# Mutating a helical minibinder against ubiquitin-conjugating enzyme E2 14

The target is ubiquitin-conjugating enzyme E2 14 from Mesangiospermae.

Target sequence: MANNQASLLLQKQLKDLCKKPVDGFSAGLVDEKNVFQWSVSIMGPPDTLYEGGFFNAIMSFPENYPVSPPTVTFTSEMWHPNVYSDGKVCISILHPPGDDPHGYELASERWTPVHTVESIVLSIISMLSGPNDESPANVEAAKEWRDNRAEFRKKVSRCVRRSQEML

Starting binder: MTKNEYFEPVSEMFVKRLEEMIEDENPDEDFFETMLVAALIFLEPYLQANPNDPEAVRLVKKYAGRFKELYKEMKKVTAEQRAR

Backbone model:
């Protein structure tokens, strides 16, 4: 029941993206038989340290999508304050509202079902352009971003180069 | 935070997004239908979690009606655009 509704919605979004591609990323299925696992390739935004990179990620959707958010995990090497060491992306729109232990954030600041694959990926592209170092997923990257930008740039440049070699 | 405090604001976000699509100079009917499907799917778990709550039933009926009227409006707008 819920699985069929989530599958219908994801198939519609895949069709929408095929019909009207969005600049800056491409998306498809990891396996044509499984609409709940997407492969996404994200271009490093121009005028950022990530420029020239082609970063791969997996989007994994829950059976009750769009009520619950997907997870997004970079499979390319990524150095960023808002990306865990295992590649998992940590941005507010991917956090369910009922899991906030402080309970003071508005629903519009956390996951809501109005978000689509397109809006999620565009938020990740925005994250690459403007890291949030106040609540980092990667404390070391956040410290370098604030206090040692040269070391941060060096590690990001390695990520960019490696992303180009994996093409 | 109660489920009602989440349901009504999110339902209003869907309404606002669908209204924006209708007002777009180049309406995208396929994307509108995608968002409408998401909105309708969203209504069901709230009713299922609160089946005997008359306020929950009232809110679900309110937003289901608003989504249906927005669908009709979108069909009118796209029909007028094609007639040009």
């Amino acid at each position: 029941m819920a699985n069929n509704q989530a599958s219908l919605l994801l198939q519609k979004q895949l069709k929408d993206l095929c019909k009207k591609p969005v600049d800056g990323f491409s998306a498809g299925l990891v396996d044509e038989k499984n609409v709940f696992q997407w492969s996404v390739s994200i271009m490093g935004p121009p005028d950022t340290l990530y420029e020239g990179g082609f970063f791969n990620a997996i989007m994994s959707f829950p059976e009750n999508y769009p009520v619950s958010p997907p997870t997004v995990t970079f499979t390319s090497e990524m150095w960023h304050p808002n990306v865990y060491s295992d590649g998992k992306v940590c941005i507010s729109i991917l956090h369910p509202p009922g899991d906030d232990p402080h309970g003071y954030e508005l629903a519009s600041e956390r996951w809501t079902p109005v978000h689509t694959v397109e809006s999620i990926v565009l938020s990740i592209i925005s994250m690459l352009s403007g890291p949030n170092d106040e609540s980092p997923a990667n404390v070391e990257a956040a410290k370098e971003w604030r206090d040692n930008r040269a070391e941060f740039r060096k590690k990001v440049s390695r990520c960019v180069r490696r992303s180009q070699e994996m093409l | 935070m109660t489920k009602n405090e989440y349901f009504e604001p999110v339902s209003e976000m869907f309404v606002k997004r669908l209204e924006e699509m209708i007002e777009d100079e180049n309406p995208d009917e396929d994307f509108f239908e995608t968002m409408l499907v998401a909105a309708l799917i969203f209504l069901e778990p709230y009713l299922q979690a609160n089946p005997n709550d008359p306020e929950a039933v009232r809110l679900v009926k309110k937003y289901a009606g608003r989504f249906k009227e927005l669908y009709k409006e979108m069909k009118k707008v796209t029909a007028e655009q094609r007639a040009r």

Every structure and change in binding described here is a computational prediction, not a measurement.

## Helix 1, helix 2 and the loop between them

The first mutant, Y6L+M13I, alters helix 1 of the starting binder, our initial working design, where Tyr6 rests on target Pro97 and Met13 on target Thr112. If we introduce this pair, what we see is far looser predicted binding. The mutant cannot be placed reliably on the target. Both new side chains are shorter and may fall short of their partners, but either could be responsible.

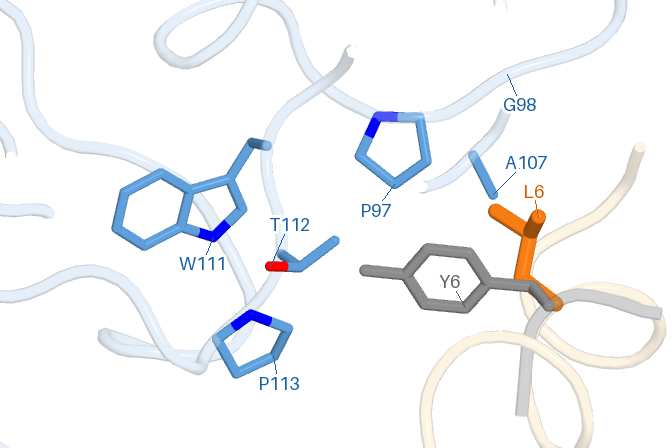
Y6L near target Pro97, Trp111 and Pro113, with the old side chain in gray, the new one in orange and the target's residues in blue. Only one of the repeated predictions is pictured each time, with dashes for its possible hydrogen bonds; the discussion ignores those that don't recur across predictions.

D28N+E33K changes loop residue Asp28, which lies against target Lys20 and forms a salt bridge with it, and Glu33 in helix 2, which only grazes target Lys12. The predicted outcome is a binder much looser than the working design. No dependable binding mode emerges. Removing two negative charges and adding a positive one plausibly suits this lysine-rich surface poorly.

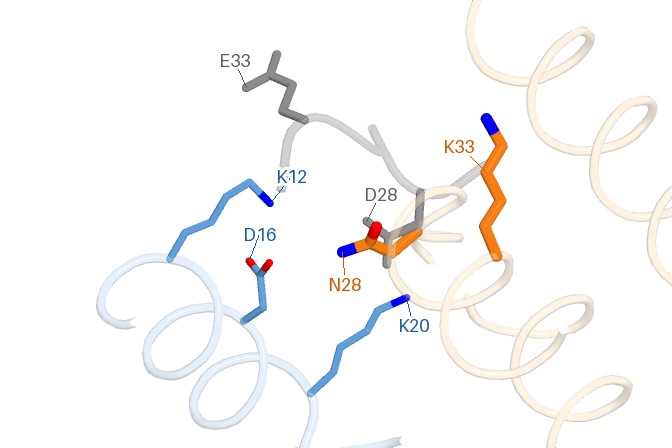
D28N+E33K with target Lys12, Asp16 and Lys20.

M1K+M35Y replaces the binder's Met1, which has no lasting contact, and Met35 in helix 2, which leans on target Val114. With these mutations, affinity is expected to drop sharply. The modelled complex is too uncertain to read contacts from. I suspect the rigid tyrosine ring fits badly where methionine could bend, though the pairing leaves that open.

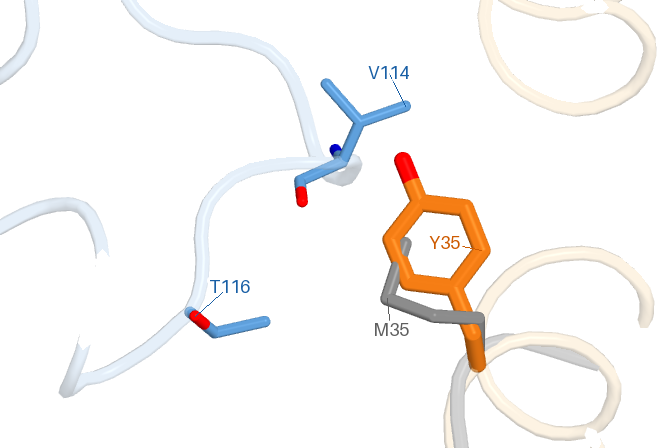
M35Y, laid onto the working design's pose, beside target Val114 and Thr116.

D28E+M35S lengthens the acid that pairs with target Lys20 and puts a small polar residue where Met35 meets target Val114. If we make both changes, we see much weaker computed binding. The binder's position is again unclear. Keeping the charge is evidently not enough in this pair: glutamate may misplace it, serine may give up useful hydrophobic surface, or both.

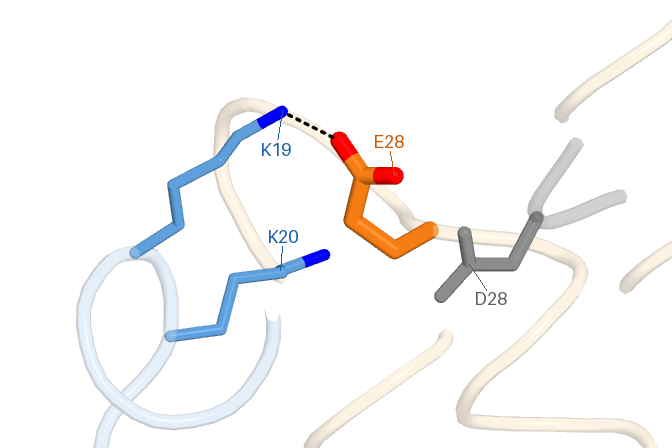
D28E with target Lys19 and Lys20.

F14I+A38E involves both helices, with binder Phe14 covering target Pro113 and Val114, and binder Ala38 sitting against target Leu9. The model gives a binder far looser than the working design. It offers no trustworthy arrangement of the two chains. Isoleucine probably covers less than the ring does, and a carboxylate beside a leucine could be costly to bury.

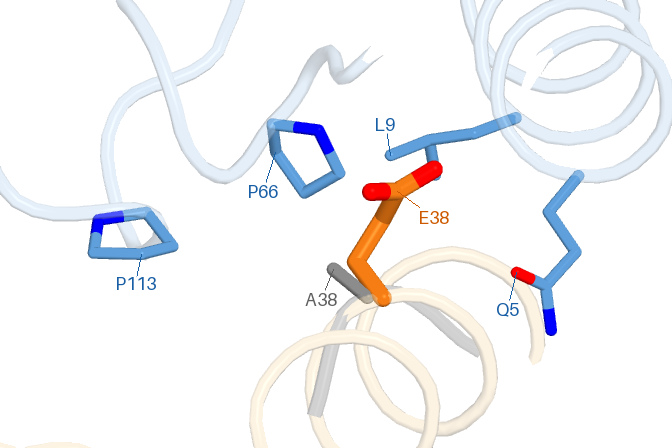
A38E, superposed on the working design's pose, with target Gln5, Leu9, Pro66 and Pro113.

D28L on its own swaps the aspartate bridging to target Lys20 for a hydrocarbon side chain of similar shape. In this event, predicted affinity falls steeply. No convincing pose remains. Because this mutation stands alone, it points to position 28 itself, most likely through loss of the charge pair.

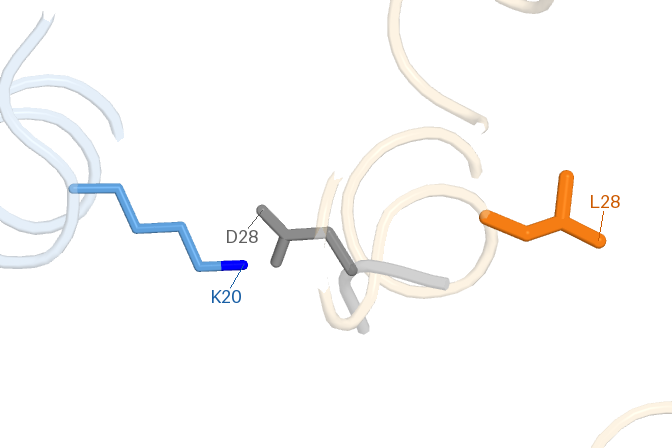
D28L, laid onto the working design's pose, facing target Lys20.

M13F+M35S replaces two binder methionines, Met13 against target Thr112 and Met35 against target Val114. If we introduce these, what we see is a large loss of modelled binding. The docking is unresolved. Ser35 has now appeared in two poor mutants, which makes it a suspect, but a stiff ring at position 13 could also be at fault.

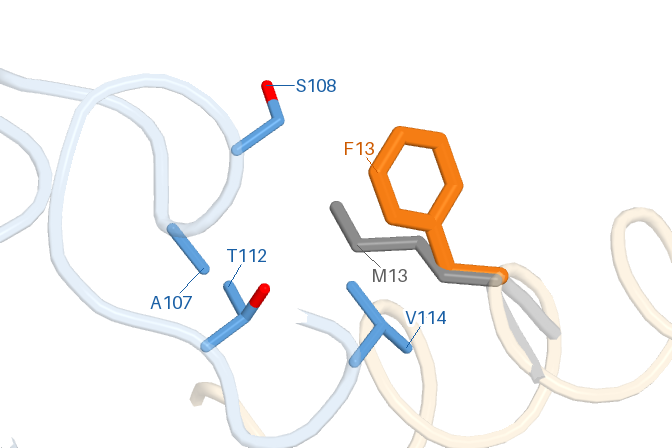
M13F, superposed on the working design's pose, near target Ser108, Thr112 and Val114.

V10P+I41Q changes binder Val10, which touches target Thr112 and Pro113, and binder Ile41, which touches target Gln5 and Leu9. The computed result is a much looser binder than the working design. Its placement is too doubtful to interpret. Proline lacks the amide hydrogen a helix uses and may distort helix 1, while glutamine makes a hydrophobic contact on helix 2 polar.

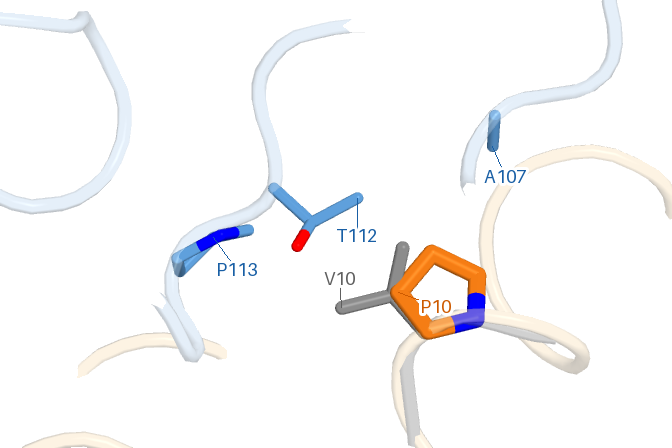
V10P, laid onto the working design's pose, with target Ala107, Thr112 and Pro113.

Y6R+D30L replaces the ring on target Pro97 together with Asp30 of helix 2, which forms a salt bridge to target Lys19. With this pair, affinity is predicted to decrease greatly. The model settles on no reliable complex. Aromatic rings stack well on prolines and leucine cannot pair with a lysine, so either loss could explain it. The starting sequence is still the working design.

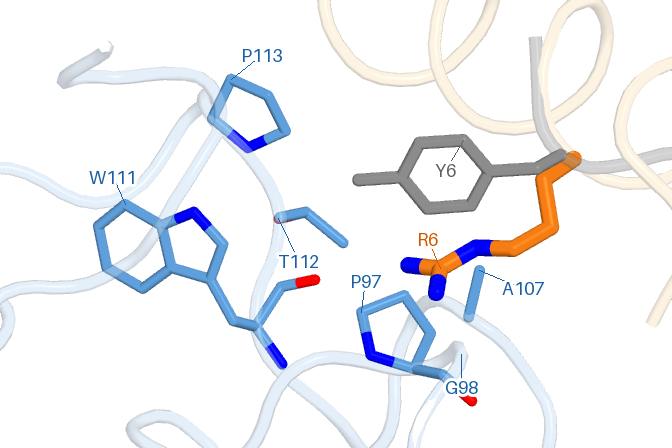
Y6R, superposed on the working design's pose, near target Pro97, Trp111 and Pro113.

## Helix 2 and the target's N-terminal helix

V37L adds one carbon to binder Val37, which lies against target Lys12. If we introduce it, what we see is far tighter predicted binding. Leu37 reaches target Leu8 and Leu9, while binder Asp28 loses its packing against target Lys20 but keeps the salt bridge. The longer side chain probably buries a hydrophobic patch that valine cannot reach, and leucine is also the better helix former. V37L is carried forward into the working design.

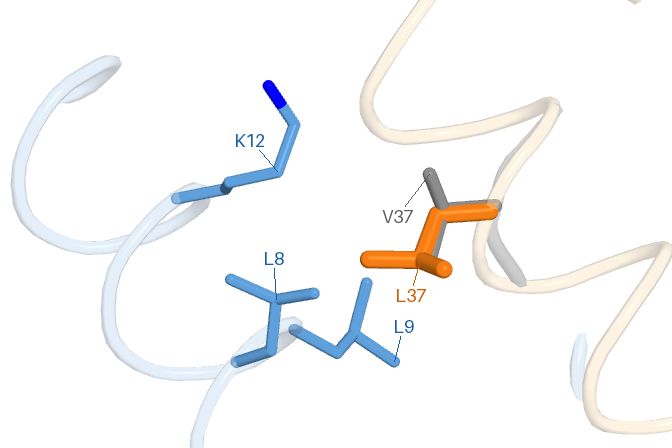
V37L with target Leu8, Leu9 and Lys12.

A38L enlarges the neighbouring residue, the alanine against target Leu9. The predicted outcome is a binder far looser than the working design. Leu38 keeps that contact and adds target Pro66. Over on helix 1, Met13 picks up target Ser108 and Val10 comes off target Pro113. I read those shifts as extra bulk nudging the binder out of its seat, at a cost the added contacts do not repay.

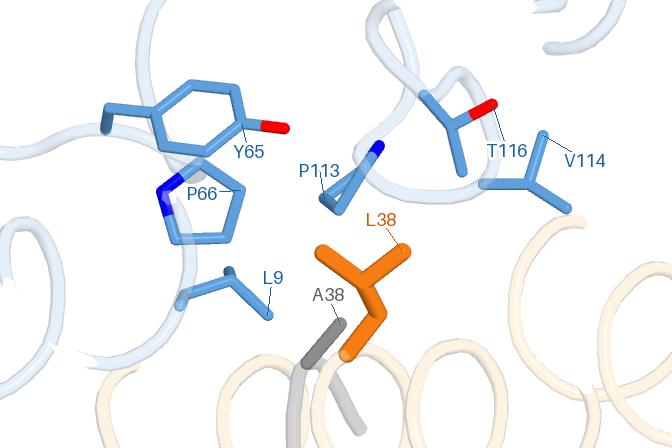
A38L among target Leu9, Tyr65, Pro66 and Pro113.

M35L puts a branched hydrophobic residue in place of the methionine on target Val114. In this event, computed affinity stays about where it is. Leu35 merely brushes target Val114 and Thr116, so close packing here seems dispensable. If serine or tyrosine contributed to the earlier losses, polarity or shape is the likelier cause. The working design keeps Met35.

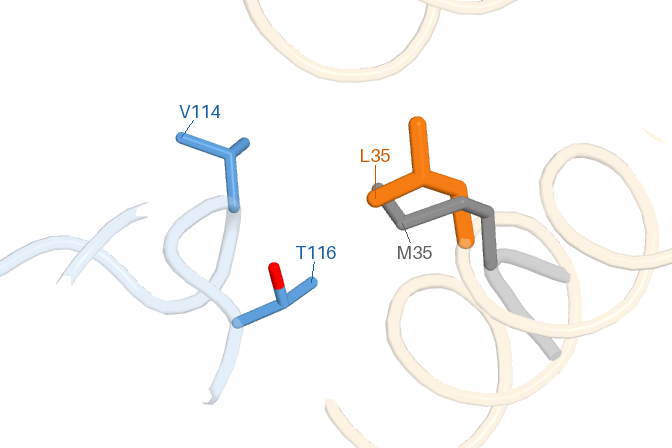
M35L beside target Val114 and Thr116.

E44F, further along helix 2, replaces the glutamate that hydrogen bonds to target Gln5. If we make this change, we see much looser modelled binding. Phe44 hardly reaches that glutamine, although binder Asp28 regains its packing on target Lys20. The ring apparently gives up a polar interaction and finds little to bury in return.

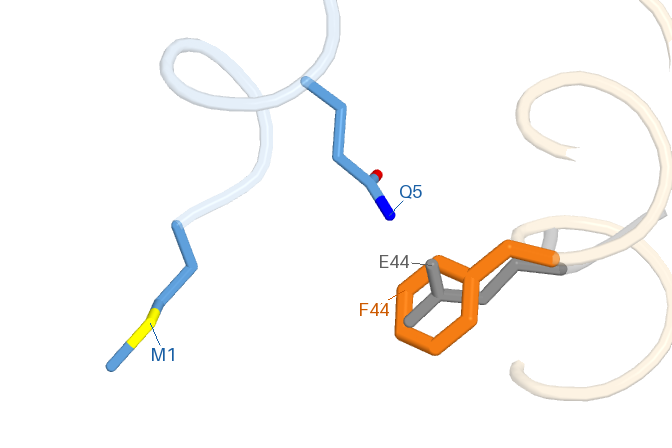
E44F with target Met1 and Gln5.

## Helix 1 and the rim of the interface

M13W+F14W enlarges two adjacent binder residues, Met13 on target Thr112 and Phe14 on target Pro113 and Val114. The model returns a binder much looser than the working design. It cannot say with confidence where the mutant sits. Two indole rings may be more than the space against this target loop allows, though neither is tested alone.

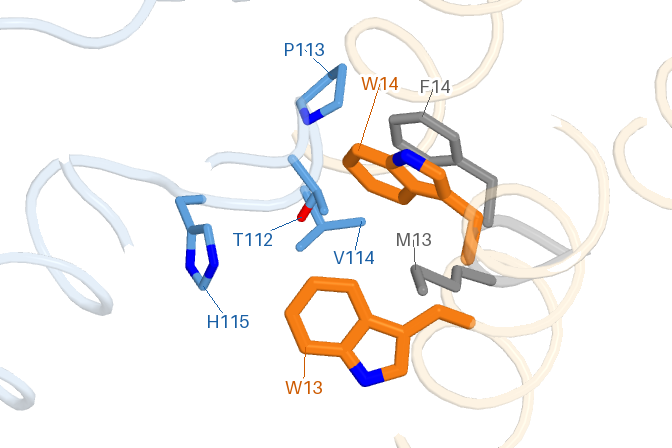
M13W+F14W against target Thr112, Pro113, Val114 and His115.

P9M+F31Q changes Pro9 in helix 1, which makes no consistent contact, and Phe31 in helix 2, which rests on target Thr116. With these mutations, affinity is expected to increase. Met9 now lies against target Ser108, and Gln31 against target Asp16. Replacing proline may steady helix 1 while adding a contact, and glutamine may suit its polar surroundings, but the credit cannot be divided. Both join V37L in the working design.

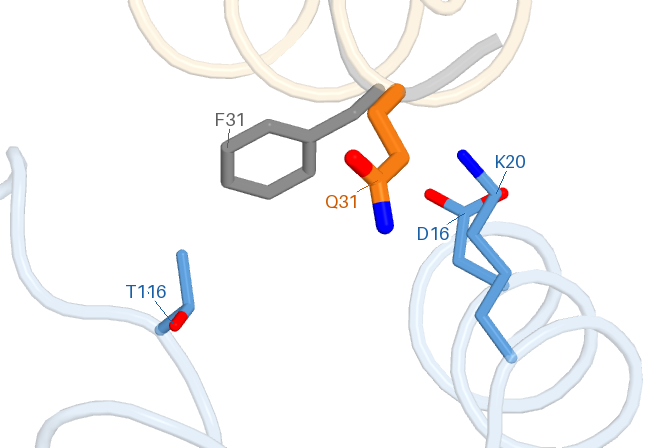
F31Q with target Asp16, Lys20 and Thr116.

M1R+M9H alters the binder's unengaged first residue and the new methionine on target Ser108. If we introduce both, what we see is essentially steady predicted binding. Arg1 settles against target Tyr104, which His9 just skims in place of the serine, and binder Val10 loses target Thr112. Gains and losses may cancel, or these peripheral contacts may count for little. Neither mutation is kept.

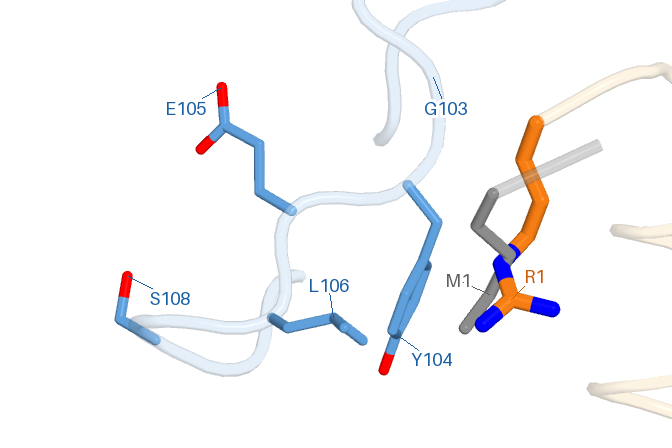
M1R near target Tyr104, Glu105 and Ser108.

## Helix 3 and the middle of helix 2

A79E puts a charge on helix 3, where Ala79 has no persistent contact with the target. The predicted outcome is a binder on par with the working design. Glu79 finds no partner on the target either, presumably because it is too far away, and the mutation is not carried forward.

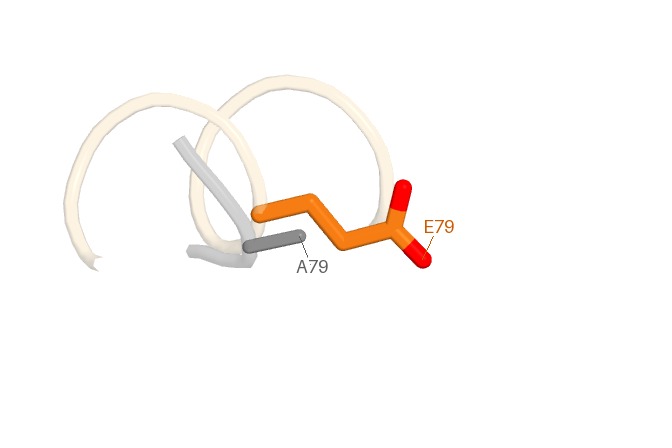
A79E, with no target residue close enough to be drawn.

E33D+A38F shortens the binder glutamate that grazes target Lys12 and puts a ring in place of the alanine on target Leu9. In this event, modelled affinity decreases. Asp33 makes no stable contact, while Phe38 touches target Leu9, Gln13, Tyr65, Pro66 and Thr116. New hydrogen bonds link binder Arg17 to the backbone of target Val114, the backbone of binder Asp30 to target Lys12, and binder Gln31 to target Glu118.

Against that, the binder's Tyr6, Gln31 and Thr34 lose their packing on target Pro97, Asp16 and Gln13, respectively. As with leucine, bulk at position 38 seems to rearrange the interface without improving it, although Asp33 may share the blame. The working design is unchanged.

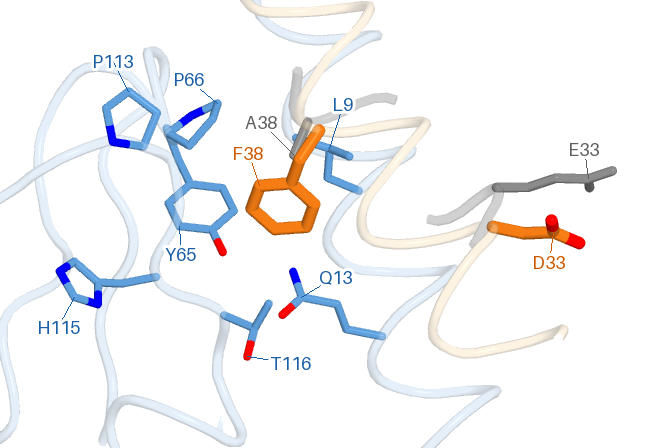
E33D+A38F with target Leu9, Gln13, Tyr65, Pro66 and Thr116.

## The interface as a whole

The best design of the series is P9M+F31Q+V37L, which has a confidently modelled interface and is predicted to bind far more tightly than the start.

Its sequence: MTKNEYFEMVSEMFVKRLEEMIEDENPDEDQFETMLLAALIFLEPYLQANPNDPEAVRLVKKYAGRFKELYKEMKKVTAEQRAR

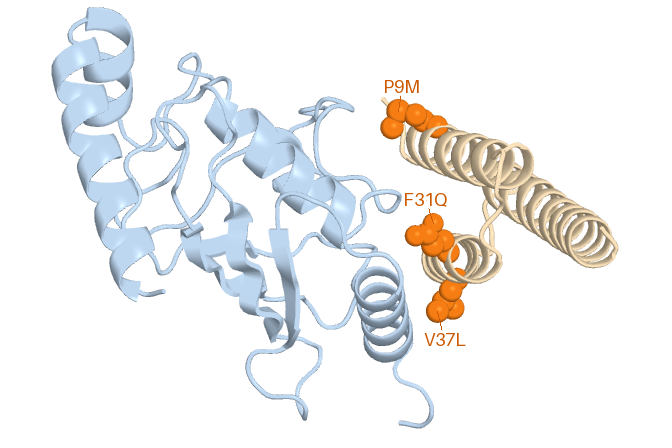
The whole final complex, with the target in pale blue, the binder in pale orange and the side chains of P9M+F31Q+V37L as orange spheres.

The predictions favor a binder whose helix 2 lays a hydrophobic face on the target's N-terminal helix. Leucine at position 37, touching target Leu8, Leu9 and Lys12 in this complex, gives the clearest single gain. Binder Ile41 adds packing on target Gln5, Leu9 and Pro66, and position 38 does best as a small alanine.

Along the target's loops, they favor aromatic and medium-sized hydrophobic side chains. Binder Tyr6 sits on target Pro97 and hydrogen bonds to the backbone of target Trp111, while binder Val10, Met13, Phe14 and Phe42 cover target Thr112 through Val114. The evidence for the helix 1 residues comes from paired mutations, as it does for Gln31, and Phe42 is untested.

Polar partners frame this core. Binder Asp28 and Asp30 pair with target Lys20 and Lys19, and binder Thr34 and Glu44 hydrogen bond to target Asp16 and Gln5, respectively. Single mutations support keeping Asp28 and Glu44, whereas the binder tolerates leucine at 35 and glutamate at 79. The predictions argue against making those two acids hydrophobic, against enlarging position 38 and, less certainly, against proline at 10 or large changes of size at 6, 13 and 14.